Edits to a minibinder against a Mucilaginibacter DUF551 protein

The target was a DUF551 domain-containing protein from an unclassified Mucilaginibacter.

Target sequence: MTWISIKEKLPAENQPVLLYNINSDPDTVYGLLDNYLVSALTTKNGQPEWEDHLAAPQSLTNYTHWMPLPEPPRSEDEHARAIQMVADSIVSHHIPNDSRLNEFSFRIIVEGQAYEVSYKKDADGYWAFTRYK

Starting binder sequence: GIRRLEAALRFIRRQQRKAHRWMRSKKEAYKRSGGSSEDAEEEYIYNIVMYLLAKKPLLRAEKEVQRELAAARARAQ

The two are predicted to dock like this:
Amino acid sequence: MTWISIKEKLPAENQPVLLYNINSDPDTVYGLLDNYLVSALTTKNGQPEWEDHLAAPQSLTNYTHWMPLPEPPRSEDEHARAIQMVADSIVSHHIPNDSRLNEFSFRIIVEGQAYEVSYKKDADGYWAFTRYK
Amino acid sequence: GIRRLEAALRFIRRQQRKAHRWMRSKKEAYKRSGGSSEDAEEEYIYNIVMYLLAKKPLLRAEKEVQRELAAARARAQ
Repeated sequence: MTWISIKEKLPAENQPVLLYNINSDPDTVYGLLDNYLVSALTTKNGQPEWEDHLAAPQSLTNYTHWMPLPEPPRSEDEHARAIQMVADSIVSHHIPNDSRLNEFSFRIIVEGQAYEVSYKKDADGYWAFTRYK
Repeated sequence: GIRRLEAALRFIRRQQRKAHRWMRSKKEAYKRSGGSSEDAEEEYIYNIVMYLLAKKPLLRAEKEVQRELAAARARAQ
């Protein structure tokens, strides 16, 4: 996999990519991997900028390199754990109000791929990820 | 209520810590491998992307709950 300099080539607009700033510390007191961003290039008033998930677009030069989003790992265990991490980040929006239910599923889109993720109550009554498909 | 929002904030922060621990573990595992294979590098980059995708909704949720909690506490004054 190869990093592409924004000085050499820009990605297509509205294509999600992984951004990297070679001049920034990767880890800070407040965050891990703060020199990276998943974003897409957009144009506003003739000026290219990186769309930010927190609603504040970023200057083109805040990042130095980009690459296409990677394909999922071949290891099913590594793939499942990564999908679980994303699913867990939004699971609170999908927990059913009906306490009689012992399982539920919902759909997520990760890198343009659809996954159905499933949760079951564990012995202590907490919802735990069981699988994806 | 205020208690429900406080519980939601604790849950979100627990999920943030879980994501941080997971990503640190993947970073350390990649360092131990020495970055010796293309498959190891590709897996590590994929994990970075997944972490960043998990981080975003957790940060958004945290900000939303913090705003609601502040408003609820102000009304209780």

All structures and binding effects described here were predicted by computer, and none was measured.

The first mutant carried Q15E and K27R, and its affinity was estimated to be lower than that of the template, meaning the best design so far, here the starting binder. Arg27 kept lysine's salt bridge to target Asp27. Gln15 had grazed target Asp88, whereas Glu15 had no steady partner, and the bridges from binder Lys18 and Lys26 to target Asp88 and Glu78, respectively, disappeared. Placing one acid near another may have been the cost.

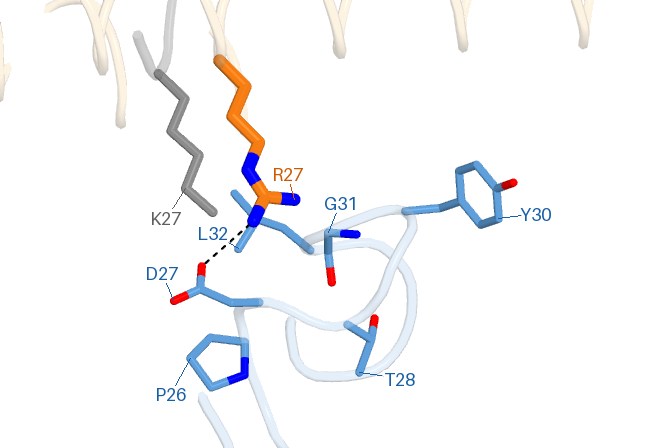
K27R near target Asp27 and Leu32, with the old side chain gray, the new one orange and target residues blue. These views use one predicted model apiece and draw its polar contacts as dashes; the text goes by what most predictions agree on, which may be fewer bonds.

For binding, R4H with Y46W was predicted to be detrimental. Binder position 4 made no lasting contact either way. Trp46 kept tyrosine's packing along target Pro70 to Pro73 but exchanged target His79 for Glu111, while binder Trp22 and Met50 each lost a partner. The larger ring may have disturbed the surrounding fit.

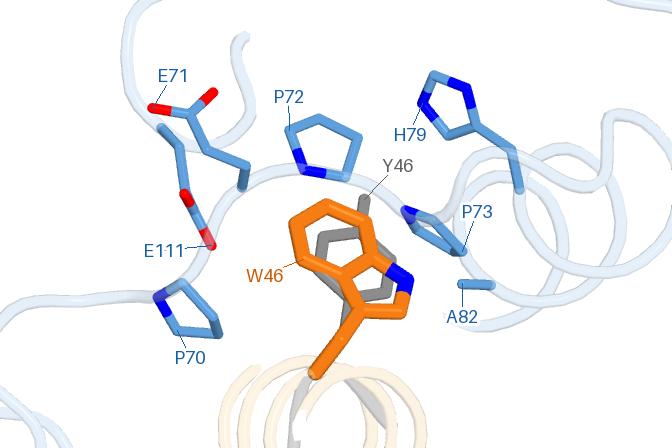
Y46W among target Pro70 to Pro73, His79, Ala82 and Glu111.

Against the template, K26Y with E43Q likely lost on binding by a wide margin. Binder Lys26 had formed a salt bridge with target Glu78, and binder Glu43 had lain against that same acid. The mutant could not be placed reliably on the target, so there were no new contacts to explain the loss.

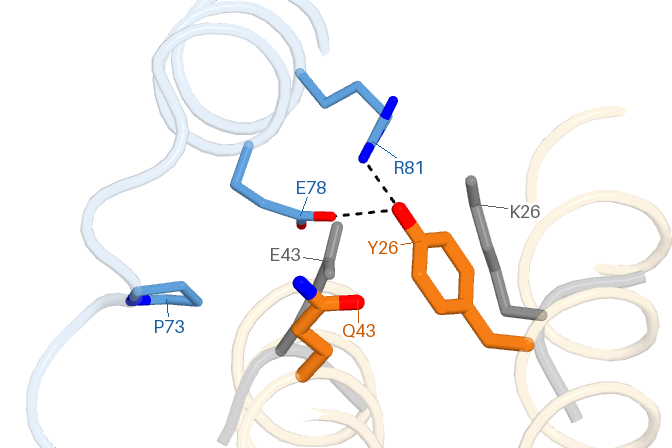
K26Y and E43Q near target Pro73, Glu78 and Arg81.

The binder bearing F11Q and R14H was modelled to engage the target more tightly than the template did. In the binder's first helix, Phe11 had rested on target Ser92. Gln11 instead lay against target Ile95 and Trp127 and hydrogen-bonded to the latter's backbone, which a phenyl ring cannot do. His14 met target Tyr126, where Arg14 had lacked a steady partner. Either edit could have helped, and both entered the template.

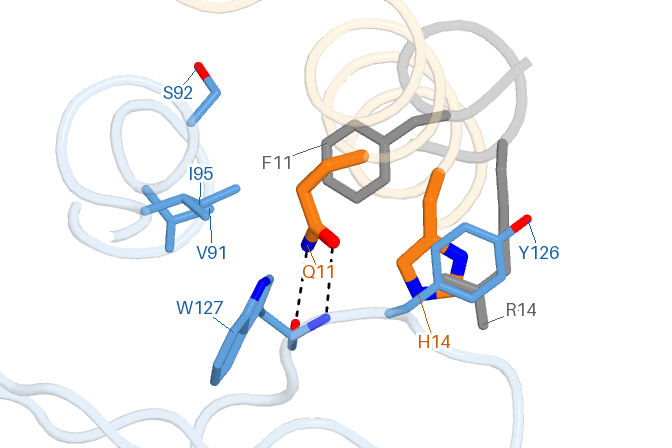
F11Q and R14H with target Ser92, Ile95, Tyr126 and Trp127.

Introducing H14R and K27H gave a predicted decline in binding. Arg14 still lay against target Tyr126, while His27 replaced the salt bridge to target Asp27 with a hydrogen bond and packing. Mostly uncharged histidine may suit that acid less well, although binder Lys31 took over the bridge and the edit at 14 could also have been responsible.

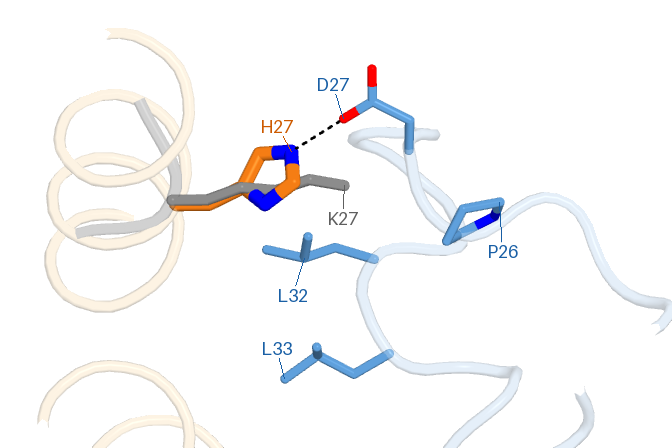
K27H beside target Asp27, Leu32 and Leu33.

The binder with H14R and K63H was computed to underperform the template. Arg14 stayed on target Tyr126 and added a salt bridge to target Asp122, but His63 lost lysine's hydrogen bond to the backbone of target Leu54, perhaps for lack of reach. A new salt bridge was evidently no guarantee of improvement.

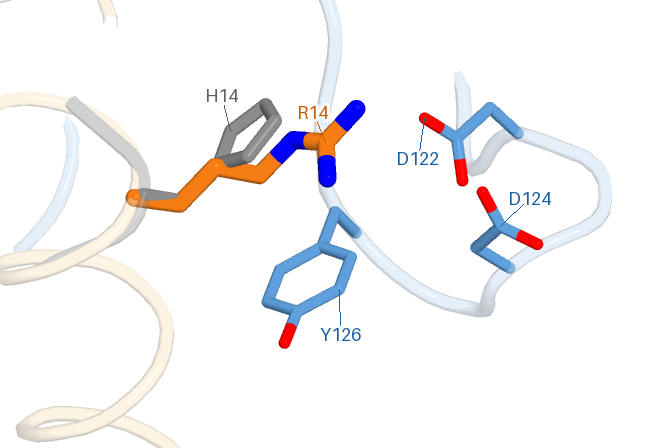
H14R with target Asp122, Asp124 and Tyr126.

The affinity of the R4N and W22R mutant was estimated to be far below the template's. Binder position 4 only brushed target Asn97 before and after. Trp22 had covered target Arg81 and Met85, whereas Arg22 bridged to target Glu78, left the methionine and put its positive charge beside Arg81. Lost nonpolar packing and repulsion plausibly outweighed the bridge.

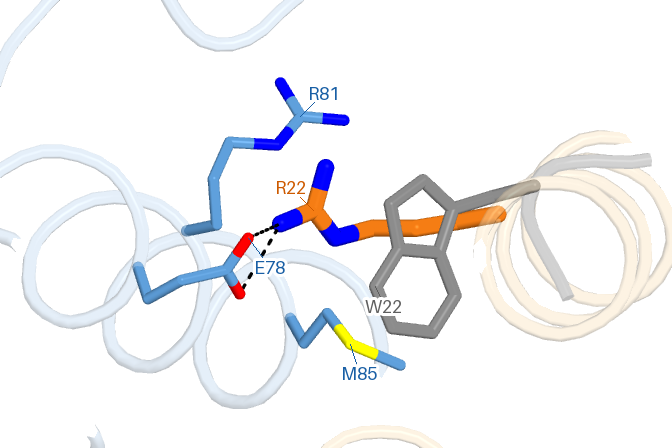
W22R near target Glu78, Arg81 and Met85.

As far as binding went, L58Y with L59F was expected to be strongly detrimental. In the binder's second helix, both rings kept the leucines' partners, target Ser89 and Leu54, and Tyr58 also reached target Asp88. However, binder Lys55 lost its salt bridge to target Asp34, and binder Arg60 left target Leu54. The added bulk may have shifted the helix.

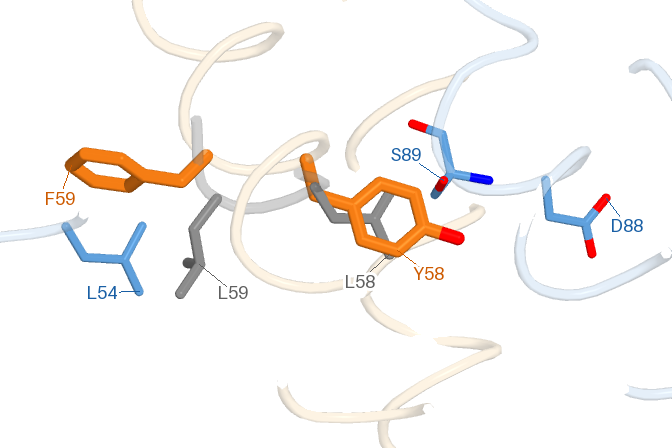
L58Y and L59F with target Leu54, Asp88 and Ser89.

Compared with the template, Y51L with L59Y likely lost heavily on binding. Tyr51 had touched target Leu32, while Leu51 touched target Leu33. Tyr59 gave up leucine's contact with target Leu54. Both mutants with a ring at 59 thus fared badly, suggesting a preference for leucine, though neither isolated that edit.

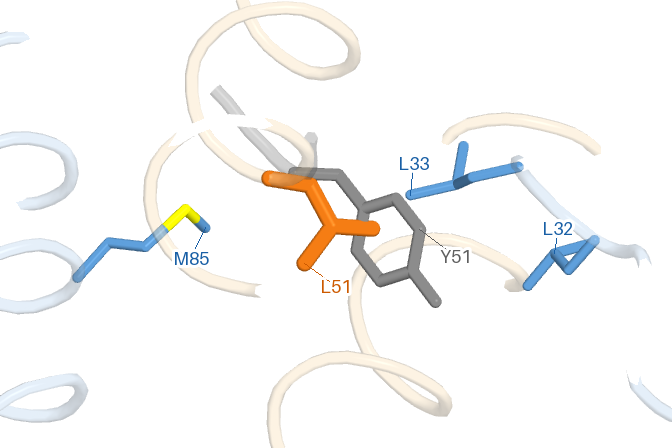
Y51L near target Leu32, Leu33 and Met85.

The binder bearing I48L and L58V was predicted to hold the target far less tightly than the template did. Leu48 kept target Tyr36 but lost target Leu33, and Val58 stayed on target Ser89. The bridge from binder Lys55 to target Asp34 vanished again. Both edits preserved hydrophobicity, so side-chain shape probably mattered.

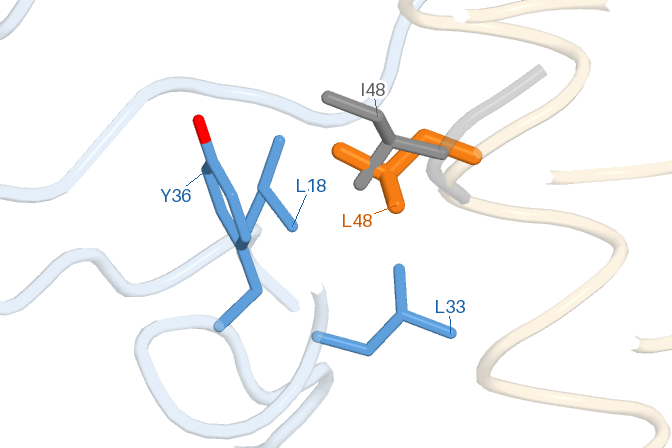
I48L among target Leu18, Leu33 and Tyr36.

Introducing E43D and L52A brought a decline in computed binding. Asp43, like glutamate, left a negative charge near target Glu78. Leu52 had nestled against target Tyr36, Leu37 and Val38, while Ala52 scarcely reached the valine. Its methyl group probably left this nonpolar surface poorly covered.

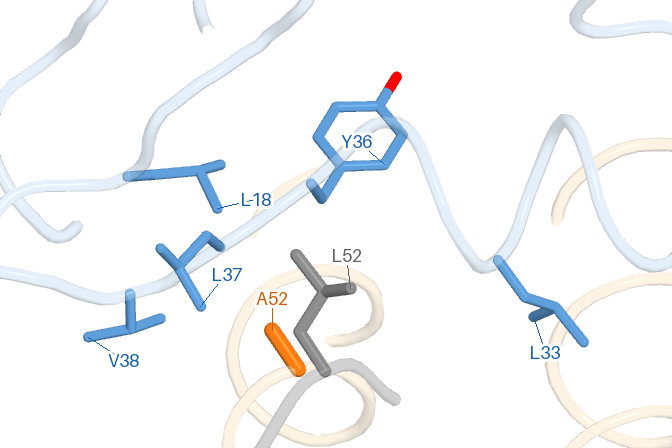
L52A facing target Tyr36, Leu37 and Val38.

The binder with R4D and A61S roughly matched the template in predicted binding, and neither edit was kept. Asp4 skimmed target Asn97 as arginine had. Ser61 turned alanine's light touch on target His93 into a hydrogen bond, which may only have repaid the cost of displacing water.

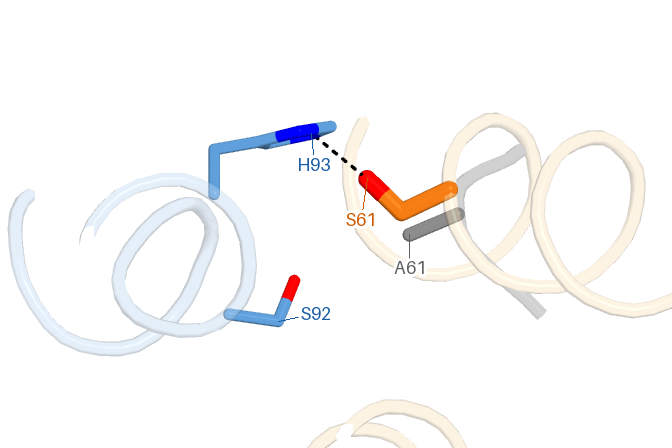
A61S beside target Ser92 and His93.

The affinity of the A8K and E43R mutant was estimated to be higher than the template's. Lys8 reached target Ser92, where alanine had made no steady contact. Arg43 hardly touched target Glu78, but it replaced an acid that had sat near that acid. Relief of repulsion, added packing or both could explain the gain, and both edits were carried forward.

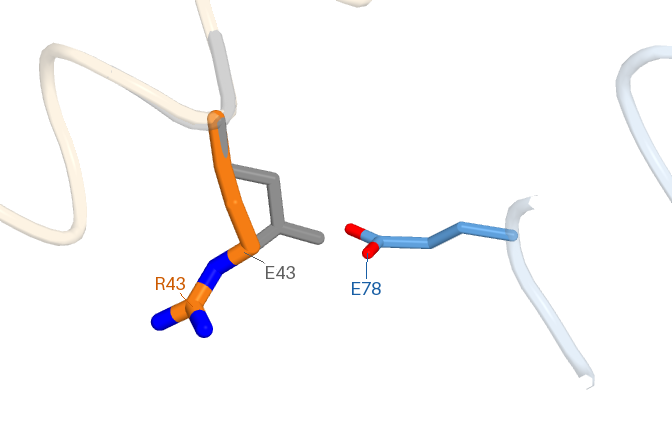
E43R near target Glu78.

For binding, K27R with I48Y was predicted to be detrimental relative to this new template. Arg27 lost the salt bridge to target Asp27. Tyr48 stayed on target Tyr36 but traded packing against target Leu33 for a hydrogen bond to its backbone, and binder Met23 also left that leucine. The polar bond apparently did not cover these losses.

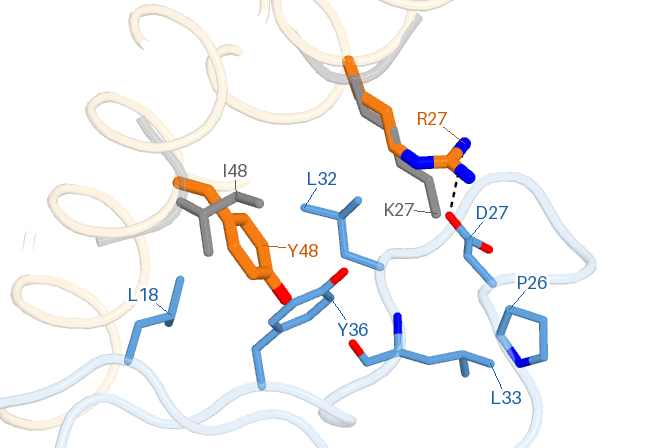
I48Y and K27R with target Asp27, Leu32, Leu33 and Tyr36.

Against the template, R4Y with R24K likely tied on binding, and the template stayed unchanged. Arg4 had by now formed a hydrogen bond to target Asn97. Tyr4 instead bonded to the backbone of target Ile95 and lay along Ile95 to Asn97. Meanwhile, Lys24 loosened arginine's contact with target Leu32 and binder Lys8 left target Ser92, so gains and losses may have cancelled.

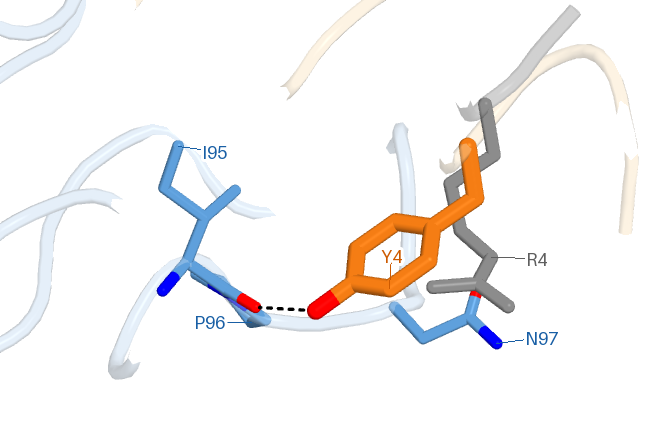
R4Y along target Ile95, Pro96 and Asn97.

The binder bearing I45Q and I48L was modelled to engage the target far less tightly than the template did. Ile45 had sat against target Met1 and Pro70, whereas Gln45 met target Met67. Leu48 kept isoleucine's partners and added target Leu18, but binder Arg4 and Lys56 lost their hydrogen bonds to the target. A polar amide probably suited this nonpolar patch poorly, though I48L had also appeared in an earlier large loss.

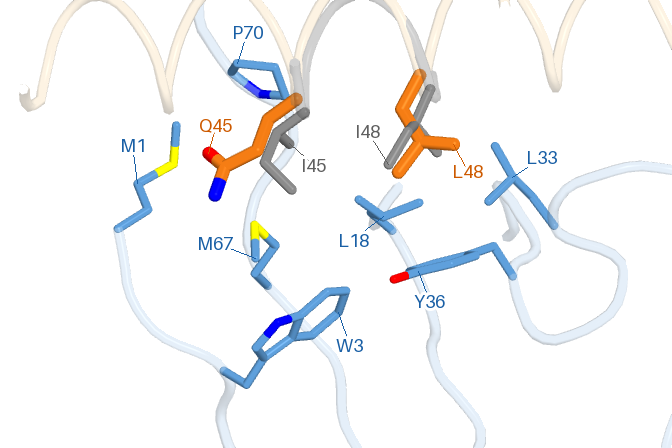
I45Q and I48L among target Met1, Leu18, Leu33, Tyr36, Met67 and Pro70.

The best design overall carried A8K, F11Q, R14H and E43R. It had a confidently modelled interface and was predicted to bind better than the starting binder.

Final sequence: GIRRLEAKLRQIRHQQRKAHRWMRSKKEAYKRSGGSSEDAEERYIYNIVMYLLAKKPLLRAEKEVQRELAAARARAQ

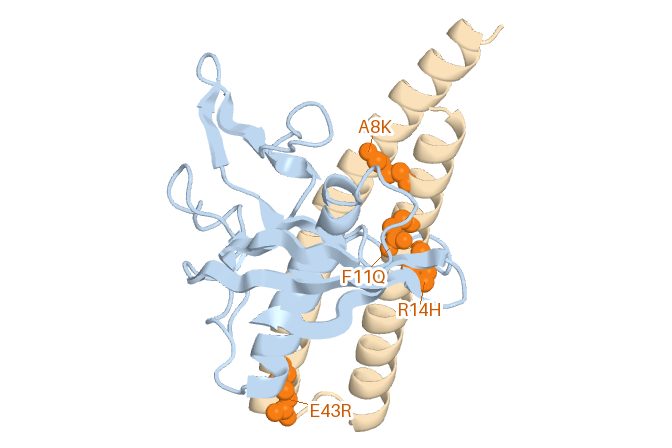
The whole final complex, with the target pale blue, the binder pale orange and side chains that differ from the start as orange spheres.

For this target, the predictions favored a closely fitted nonpolar core, although the edits came in pairs and each positional preference is an inference. On the binder's second helix, that meant Ile45 on target Met1 and Pro70, Tyr46 along the target's prolines, Ile48 and Tyr51 on target Leu33, Leu52 on target Tyr36 to Val38, and leucines at 58 and 59 on target Ser89 and Leu54. The first helix added Trp22 on target Arg81 and Met85.

Around that core, they favored binder Gln11 with His14 facing target Trp127 and Tyr126, binder Lys8 with Arg43 near target Ser92 and Glu78, and lysines at 18, 27 and 55 paired with target Asp88, Asp27 and Asp34. Binder position 4 appeared tolerant. The predictions argued against shrinking, enlarging or rebranching the core side chains, making them polar, and placing like charges beside target Glu78, Arg81 or Asp88.